# Nanobody swaps against a YgjP-like metallopeptidase domain

The surface this nanobody covers is a patch of helices joined by short loops, and its character is mixed. Greasy spots (leucine, proline, tryptophan, alanine) sit beside several arginines, with a few acidic residues and an asparagine among them. A good binder therefore has to bury hydrophobic side chains and match charges in the same small area.

The target is the YgjP-like metallopeptidase domain-containing protein from Actinomycetes. Every structure and binding effect described here was computed, and none was measured at the bench.

Target sequence: MRRMLDRLAAKEQRRRPSDEGLLERANELSARYLDNRARPVSVRWVENQHHRWGSCTPDHGTIRISTRLRGMPAWVVDYVIMHELVHLLVPSHGPRFWALVENYPRAERARGFLEGFSMASNGAAEDSGAPEEW

Starting nanobody: QVQLVESGGGLVQAGGTLKLSCAASGSIPNIIQWAWYRQAPGKQRELVASILDDDLTYYADSVKGRFTISKDNAENTLYLRMNSLKPEDTAVYYCKAMIEEGGRTYRYWGQGTQVTVSS

Structure prediction before any mutation:
Amino acid sequence: MRRMLDRLAAKEQRRRPSDEGLLERANELSARYLDNRARPVSVRWVENQHHRWGSCTPDHGTIRISTRLRGMPAWVVDYVIMHELVHLLVPSHGPRFWALVENYPRAERARGFLEGFSMASNGAAEDSGAPEEW
Amino acid sequence: QVQLVESGGGLVQAGGTLKLSCAASGSIPNIIQWAWYRQAPGKQRELVASILDDDLTYYADSVKGRFTISKDNAENTLYLRMNSLKPEDTAVYYCKAMIEEGGRTYRYWGQGTQVTVSS
């Protein structure tokens, strides 16, 4: 019984490694690009974020990453994580916010990718608002 | 317009020290962020270090602990002290300033200064 439950937990973990993998990746990005100053409590995949790729609740240290990013290049996902990490340090999308996001070398390329993805989705006759300030 | 002029580059032996300066001149509004970038031959320009107007700093892993970024707001000057230089630090070093004026953000670049580290 216990060995079967352990195998099922391991299988479930492989199906959900992205949540724990996201937190570990966020900590790596913070250490590399933000001098380890952004320390999230959690980073999770969430569904039903139609208007944004990610979100952050700075008071709780929680970051949510849209499941729509699954299947996109890792450097695009990293950009979204970076964007939400910076919200732990700077609350608004002013010049200081973008200065920190630009520590990530592929930031502008990733923004262009996400803009292109959104435009292609709208070209499929779906009226979705463009992700603002991404 | 703002003009950025780098100085302090040159040839130095491995293990040596250099101090780069970048002076801003012209009509200088508030500078939000300064940065040093570098570009080795055949490579993309990479961020080395940055400093915000509130003194929040960033350093690339390759230079952390060896390089120190600082600024003098009164002189509108950015500095980079480079200790324990390695041949891998050989590059053209560029100064960048991010400036906010009239609700718009502007990015200015210097022309670069060559740093060459010999073994």

Numbering simply counts along each chain, so the nanobody numbers are not Kabat or IMGT.

In the starting model, the binder's CDR1 put I32 and Q33 near the target's P95, R96 and A99. CDR2 brought L52 and L56 to the target's L100, and D53 and D54 to its R96. From CDR3, K96 and R107 both paired with the target's E102, while M98 and E100 lay near P95. Each variant below carried one swap on the running best, which at first was this starting design.

## D54G

This CDR2 swap was predicted to be neutral, and the running best stayed as it was. D54 had formed a salt bridge with the target's R96, and G54, with no side chain, made no lasting contact. D53 next door also paired with R96 in the starting model, which may be why losing one of the two acids cost so little.

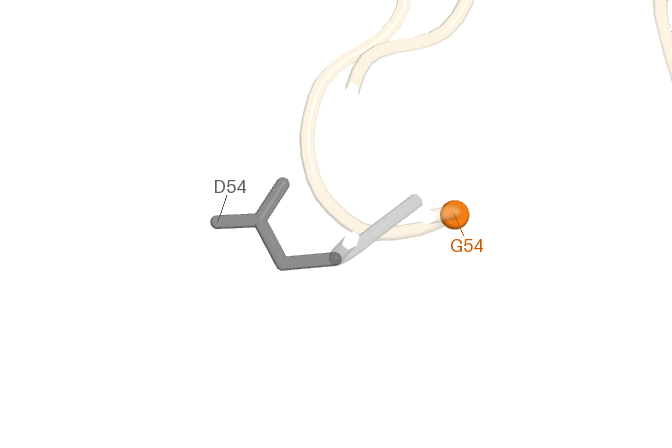
Close-up of D54G, with the old binder laid onto the new pose (old side chain gray, new one orange, target residues blue); no target residue is close enough to be drawn. These views use one predicted model apiece and draw its polar contacts as dashes; a bond that most other predictions lack is treated as absent in the text.

## L56D

By the model, the variant with this CDR2 swap was more likely to bind, and it became the running best. L56 had rested against the target's R37 and L100. D56 instead formed salt bridges with R37 and R96, and an acid between two arginines is a sensible charge match.

The binder also shifted its pose, so the gain can't be pinned on those salt bridges alone. The side chain of Y37 now hydrogen-bonded to the target's backbone at E102 and N103, and Q33 bonded to N103. In exchange, Y58 gave up its contacts with the target's Y33 and N103, and I32 no longer touched R96.

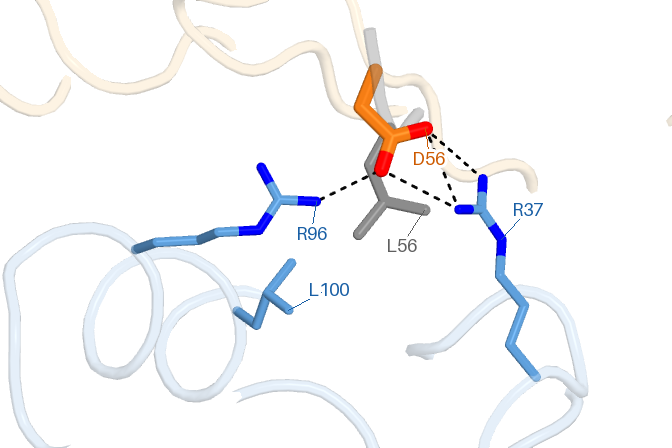
Close-up of L56D with the target's R37, R96 and L100.

## T105L

Swapping T105 for leucine in CDR3 was predicted to be beneficial, and L105 was carried forward. T105 had made no lasting contact with the target, whereas L105 lay against its P95 and W98. The likely reason is that a greasy side chain suits a greasy spot that the smaller, more polar threonine had left uncovered. R107 lost some packing against E102, but their salt bridge remained.

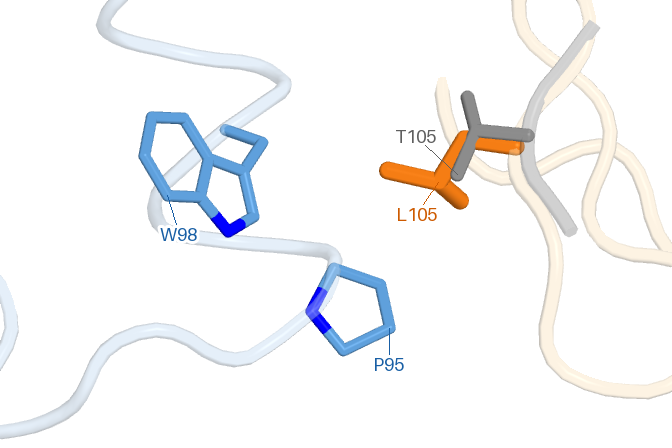
Close-up of T105L with the target's P95 and W98.

## I32S

This CDR1 swap was predicted to destabilize the complex strongly, so I32 stayed. Both I32 and S32 touched the target's P95, so the direct contact alone doesn't explain the result. Elsewhere, Y37 lost its hydrogen bond to the backbone of N103 and its packing there, and L52 came away from L100. Serine is smaller and more polar than isoleucine, and probably supports this part of the interface less well.

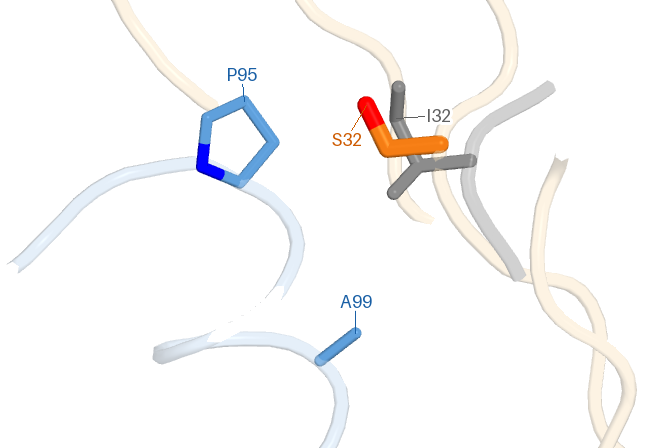
Close-up of I32S with the target's P95 and A99.

## I32F

A larger hydrophobic side chain at the same position was also much less likely to bind, by the model, and the running best was unchanged. F32 still reached P95, but Y37 again lost its packing against N103. Since F32 is greasy too, hydrophobicity can't be all that matters here. Phenylalanine may simply be too bulky for the space isoleucine fills, though the contacts don't settle it.

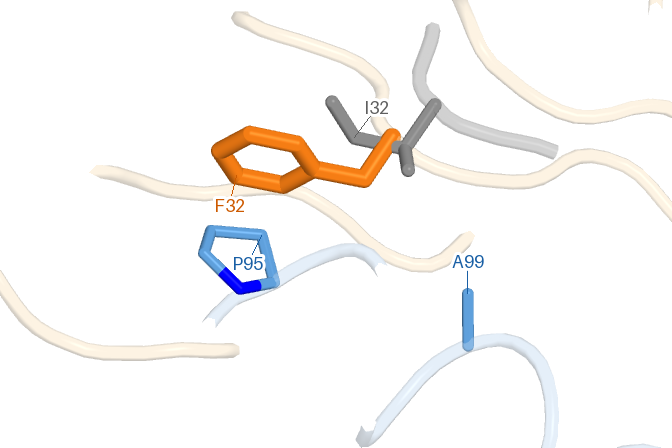
Close-up of I32F with the target's P95 and A99.

## R107F

The prediction for this CDR3 swap was strongly deleterious, and R107 was kept. R107 formed a salt bridge with the target's E102, despite sitting close to the like-charged R111. With F107 the model could not place the binder reliably, so there are no new contacts to read. Phenylalanine has no charge to offer E102, which is a plausible reason for the loss.

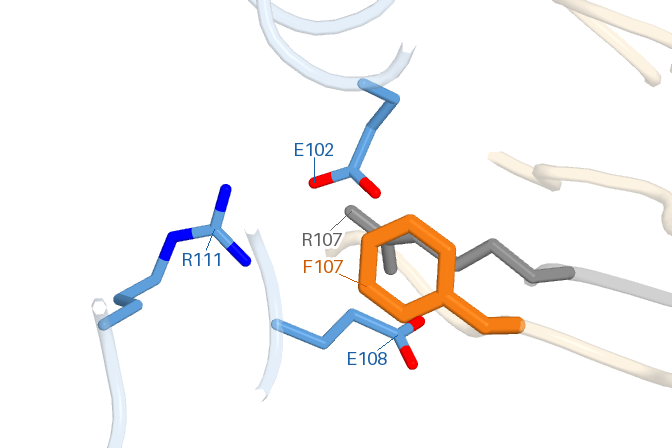
Close-up of R107F with the target's E102, E108 and R111.

## D54P

Back in CDR2, proline at position 54 was predicted to be neutral, and D54 remained in the running best. As with glycine, the salt bridge to R96 disappeared and nothing lasting replaced it. By this point D56 also paired with R96, which may have softened the loss.

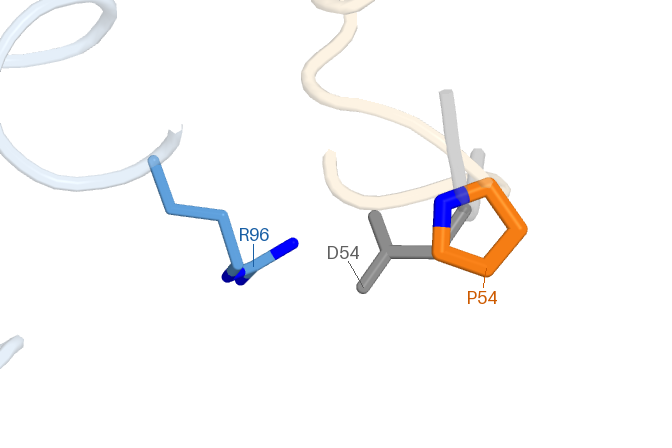
Close-up of D54P with the target's R96.

## Y58D

There was essentially no change in predicted binding from this CDR2 swap, so Y58 stayed. Y58 had lain across the target's L34, D35, R37 and L100, with a hydrogen bond to R37. D58 kept contact with L34 and D35, formed a salt bridge with R37 and bonded to N103.

It also sat close to D35, which carries the same charge, and L52 lost its contact with L100. The new salt bridge was probably offset by the lost packing and that acid-acid proximity.

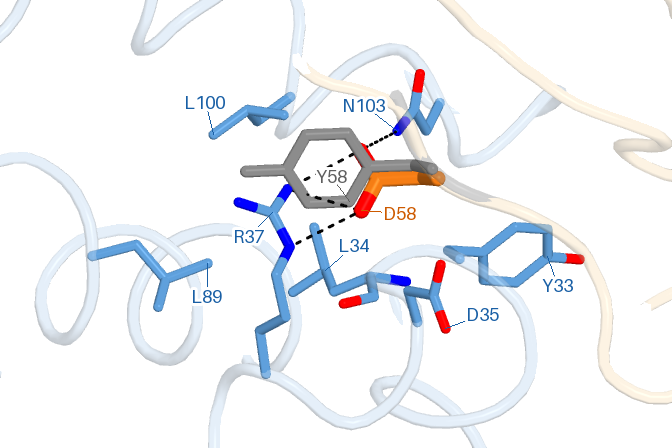
Close-up of Y58D with the target's Y33, L34, D35, R37, L89, L100 and N103.

## M98A

Trimming this CDR3 methionine to alanine was predicted to be strongly deleterious, and M98 was retained. The binder's M98 had rested against the target's W98, A99 and E102. With A98 the model found no dependable pose. Alanine is much smaller, so lost hydrophobic cover is a reasonable guess at the cause.

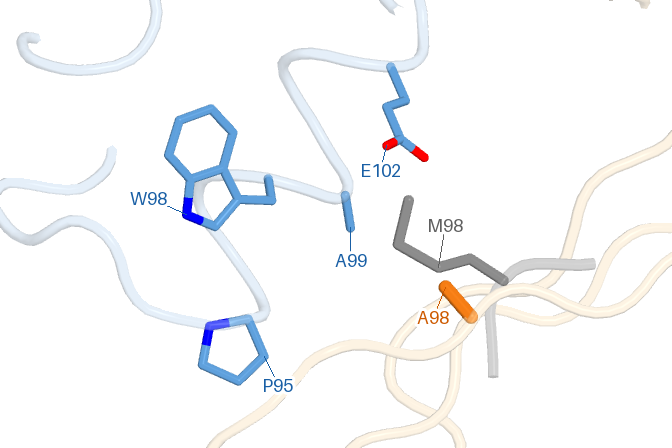
Close-up of M98A with the target's P95, W98, A99 and E102.

## K96W

With tryptophan at this CDR3 position, the variant was far less likely to bind, by the model, and K96 stayed. K96 had paired with the target's E102 through a salt bridge and also hydrogen-bonded to that residue's backbone. W96 left the model without a trustworthy pose. Tryptophan is bulky and uncharged, so it cannot replace the salt bridge.

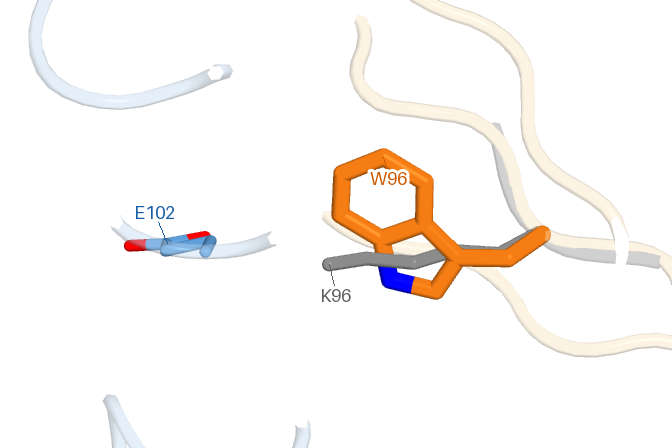
Close-up of K96W, with the variant laid onto the earlier design's pose, and the target's E102.

## R107Y

Tyrosine in place of R107 was predicted to destabilize the complex by a wide margin, and the running best kept its arginine. The binding pose was again unreliable. Tyrosine has a polar hydroxyl, but it lacks the positive charge that R107 presents to E102.

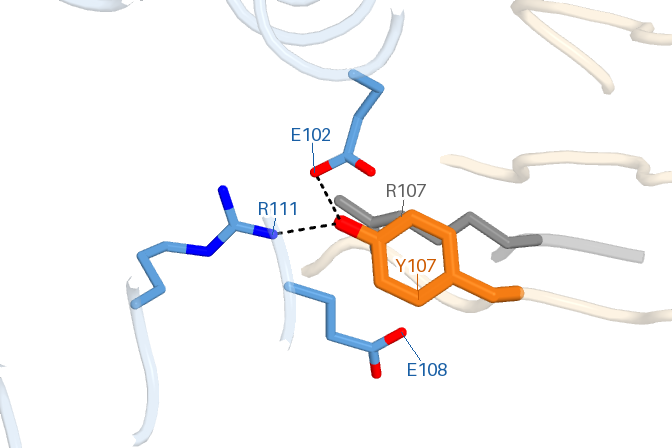
Close-up of R107Y with the target's E102, E108 and R111.

## R107V

Valine at the same position was strongly deleterious as well, according to the prediction, so R107 remained. No reliable pose came out of the model here either. Phenylalanine, tyrosine and valine differ in size and shape, but all three lack arginine's charge, which fits the idea that the pairing with E102 matters.

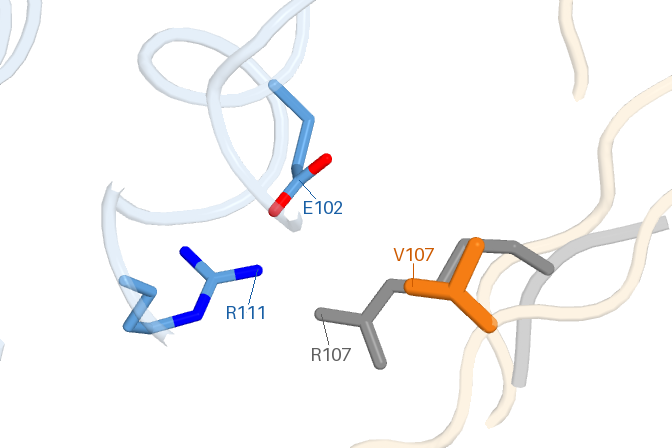
Close-up of R107V with the target's E102 and R111.

## L52F

This CDR2 swap was predicted to stabilize the complex strongly, and F52 joined the running best. L52 had touched the target's R96 and L100, and F52 reached those two plus A99. A larger aromatic side chain probably covers more of this mostly greasy spot.

Other contacts moved too. The backbone of Y59 bonded to D35, and D61 settled against A31 with a backbone-to-backbone hydrogen bond. Q33 lost its bond to the backbone of A99.

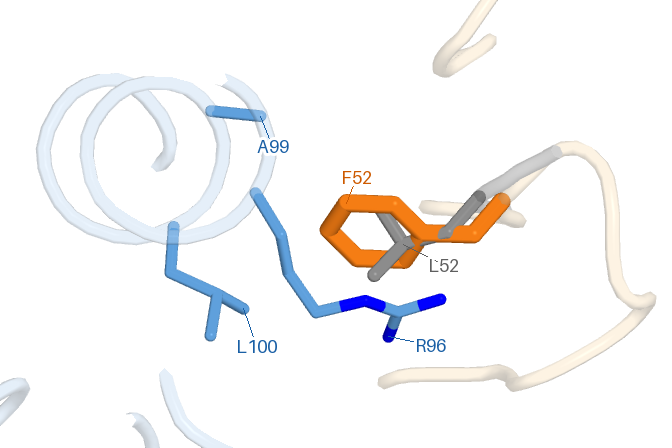
Close-up of L52F with the target's R96, A99 and L100.

## Y59N

Asparagine at this CDR2 position was predicted to be neutral, and Y59 was kept. Residue 59 bonds to the target's D35 through its backbone, and that bond survived the swap, which may explain the small effect. K64 did lose its packing against D35.

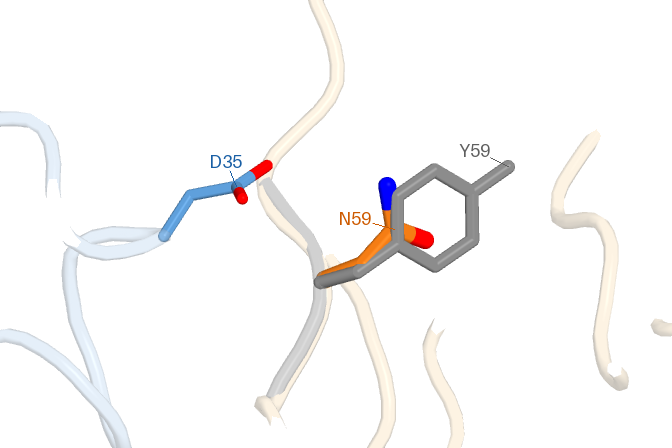
Close-up of Y59N with the target's D35.

## M98Y

By the model, this CDR3 variant was about as likely to bind as the running best, which kept M98. Y98 held on to the target's A99 and E102 and added W98. Q33 regained its bond to the backbone of A99, and K96 its salt bridge with E102, while S50 lost a hydrogen bond to N103. The longer contact list brought no predicted gain, and the contacts don't say why.

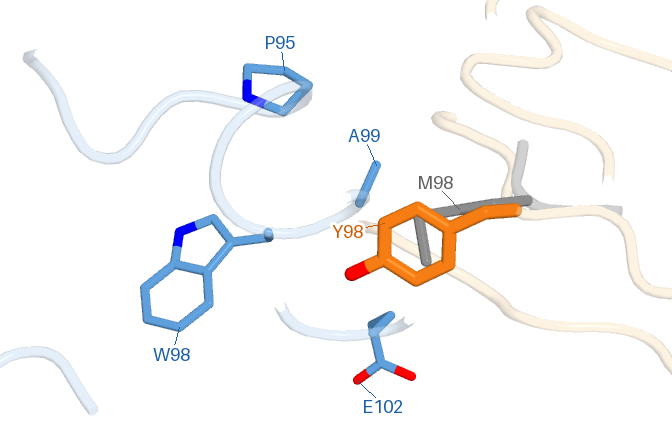
Close-up of M98Y with the target's P95, W98, A99 and E102.

## T57E

Glutamate at this CDR2 position made no real difference to predicted binding, so T57 stayed. The contact with R37 runs through the backbone of residue 57, and it was present before and after. An acid near an arginine might be expected to help, but no new salt bridge appeared, and S50 lost its bond to N103.

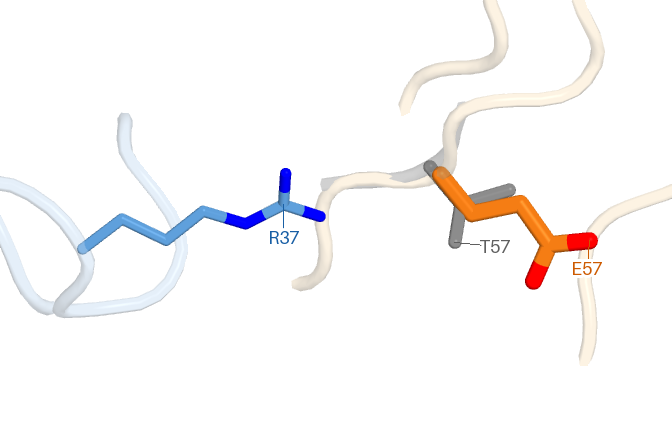
Close-up of T57E with the target's R37.

## M98A, now alongside F52

Repeated on the newer running best, this swap was predicted to be neutral, and M98 was again retained. A98 made no lasting contact of its own, though L105 now touched A99. The same swap had looked strongly harmful before F52 was present. The added hydrophobic cover from F52 may make the methionine less critical, but that is only an inference.

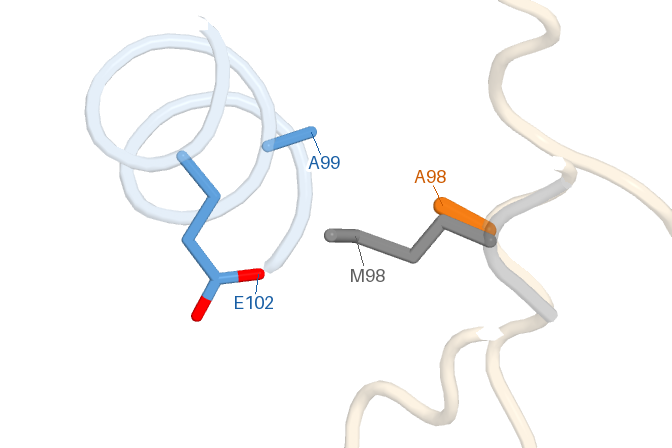
Close-up of M98A with the target's A99 and E102.

## F52W

Going one size larger in CDR2 was predicted to be strongly deleterious, and F52 was kept. F52 had rested against R96, A99 and L100, while W52 gave no pose the model could stand behind. Tryptophan is aromatic and greasy as well, so its extra bulk is the likelier problem.

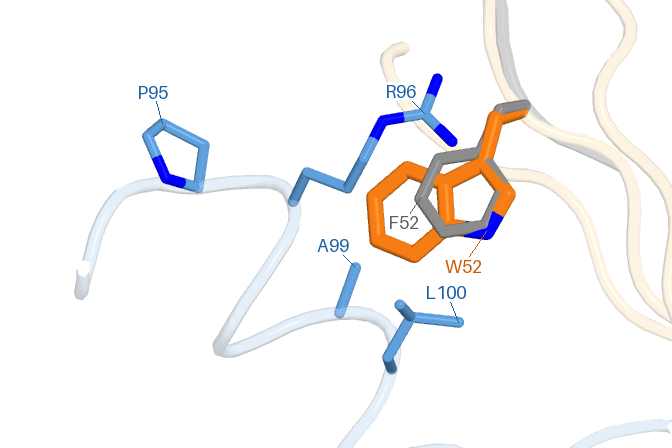
Close-up of F52W, with the variant laid onto the earlier design's pose, and the target's P95, R96, A99 and L100.

## The best design overall

The last running best is also the overall best. It carries L52F, L56D and T105L, and by the model it is far more likely to bind than the starting nanobody.

Final nanobody: QVQLVESGGGLVQAGGTLKLSCAASGSIPNIIQWAWYRQAPGKQRELVASIFDDDDTYYADSVKGRFTISKDNAENTLYLRMNSLKPEDTAVYYCKAMIEEGGRLYRYWGQGTQVTVSS

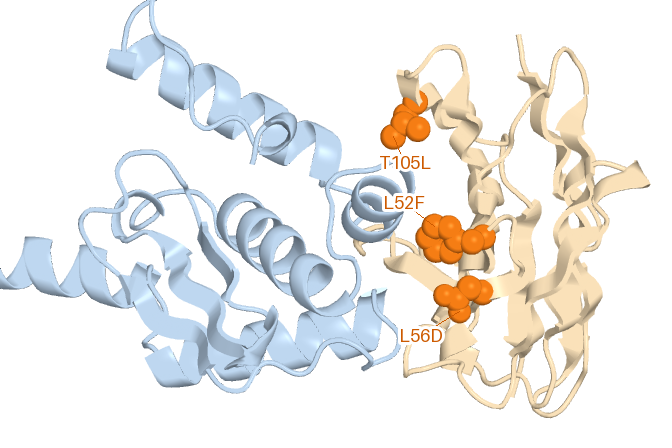
The whole final complex, with the target in pale blue, the binder in pale orange and the side chains that differ from the start as orange spheres.

## What this target wants from a binder

The predictions favor a hydrophobic side chain of the right size at binder position 52, over the target's R96, A99 and L100. Phenylalanine did better than leucine, and tryptophan did far worse. Position 32, against P95, looks equally fussy: isoleucine was favored over both serine and phenylalanine. At position 105, leucine suits the greasy spot formed by P95 and W98.

Charge matters at both ends of the patch. The predictions favor an acid at position 56, facing R37 and R96, though the pose shifted with that swap and the credit is shared. They also favor keeping R107 and K96 near E102. Every uncharged replacement tried there was strongly disfavored.

Other positions look more forgiving. Glycine and proline were both tolerated at 54, as were aspartate at 58, asparagine at 59 and glutamate at 57. Position 98 depends on context: alanine looked harmful before F52 was in place and neutral afterwards, when tyrosine was neutral too.

What to avoid, then, is removing the positive charges facing E102, or changing the size of the side chains at 32 and 52 without checking the whole pose. A longer list of contacts is not a safe guide either, since M98Y gained several and was predicted to bind no better.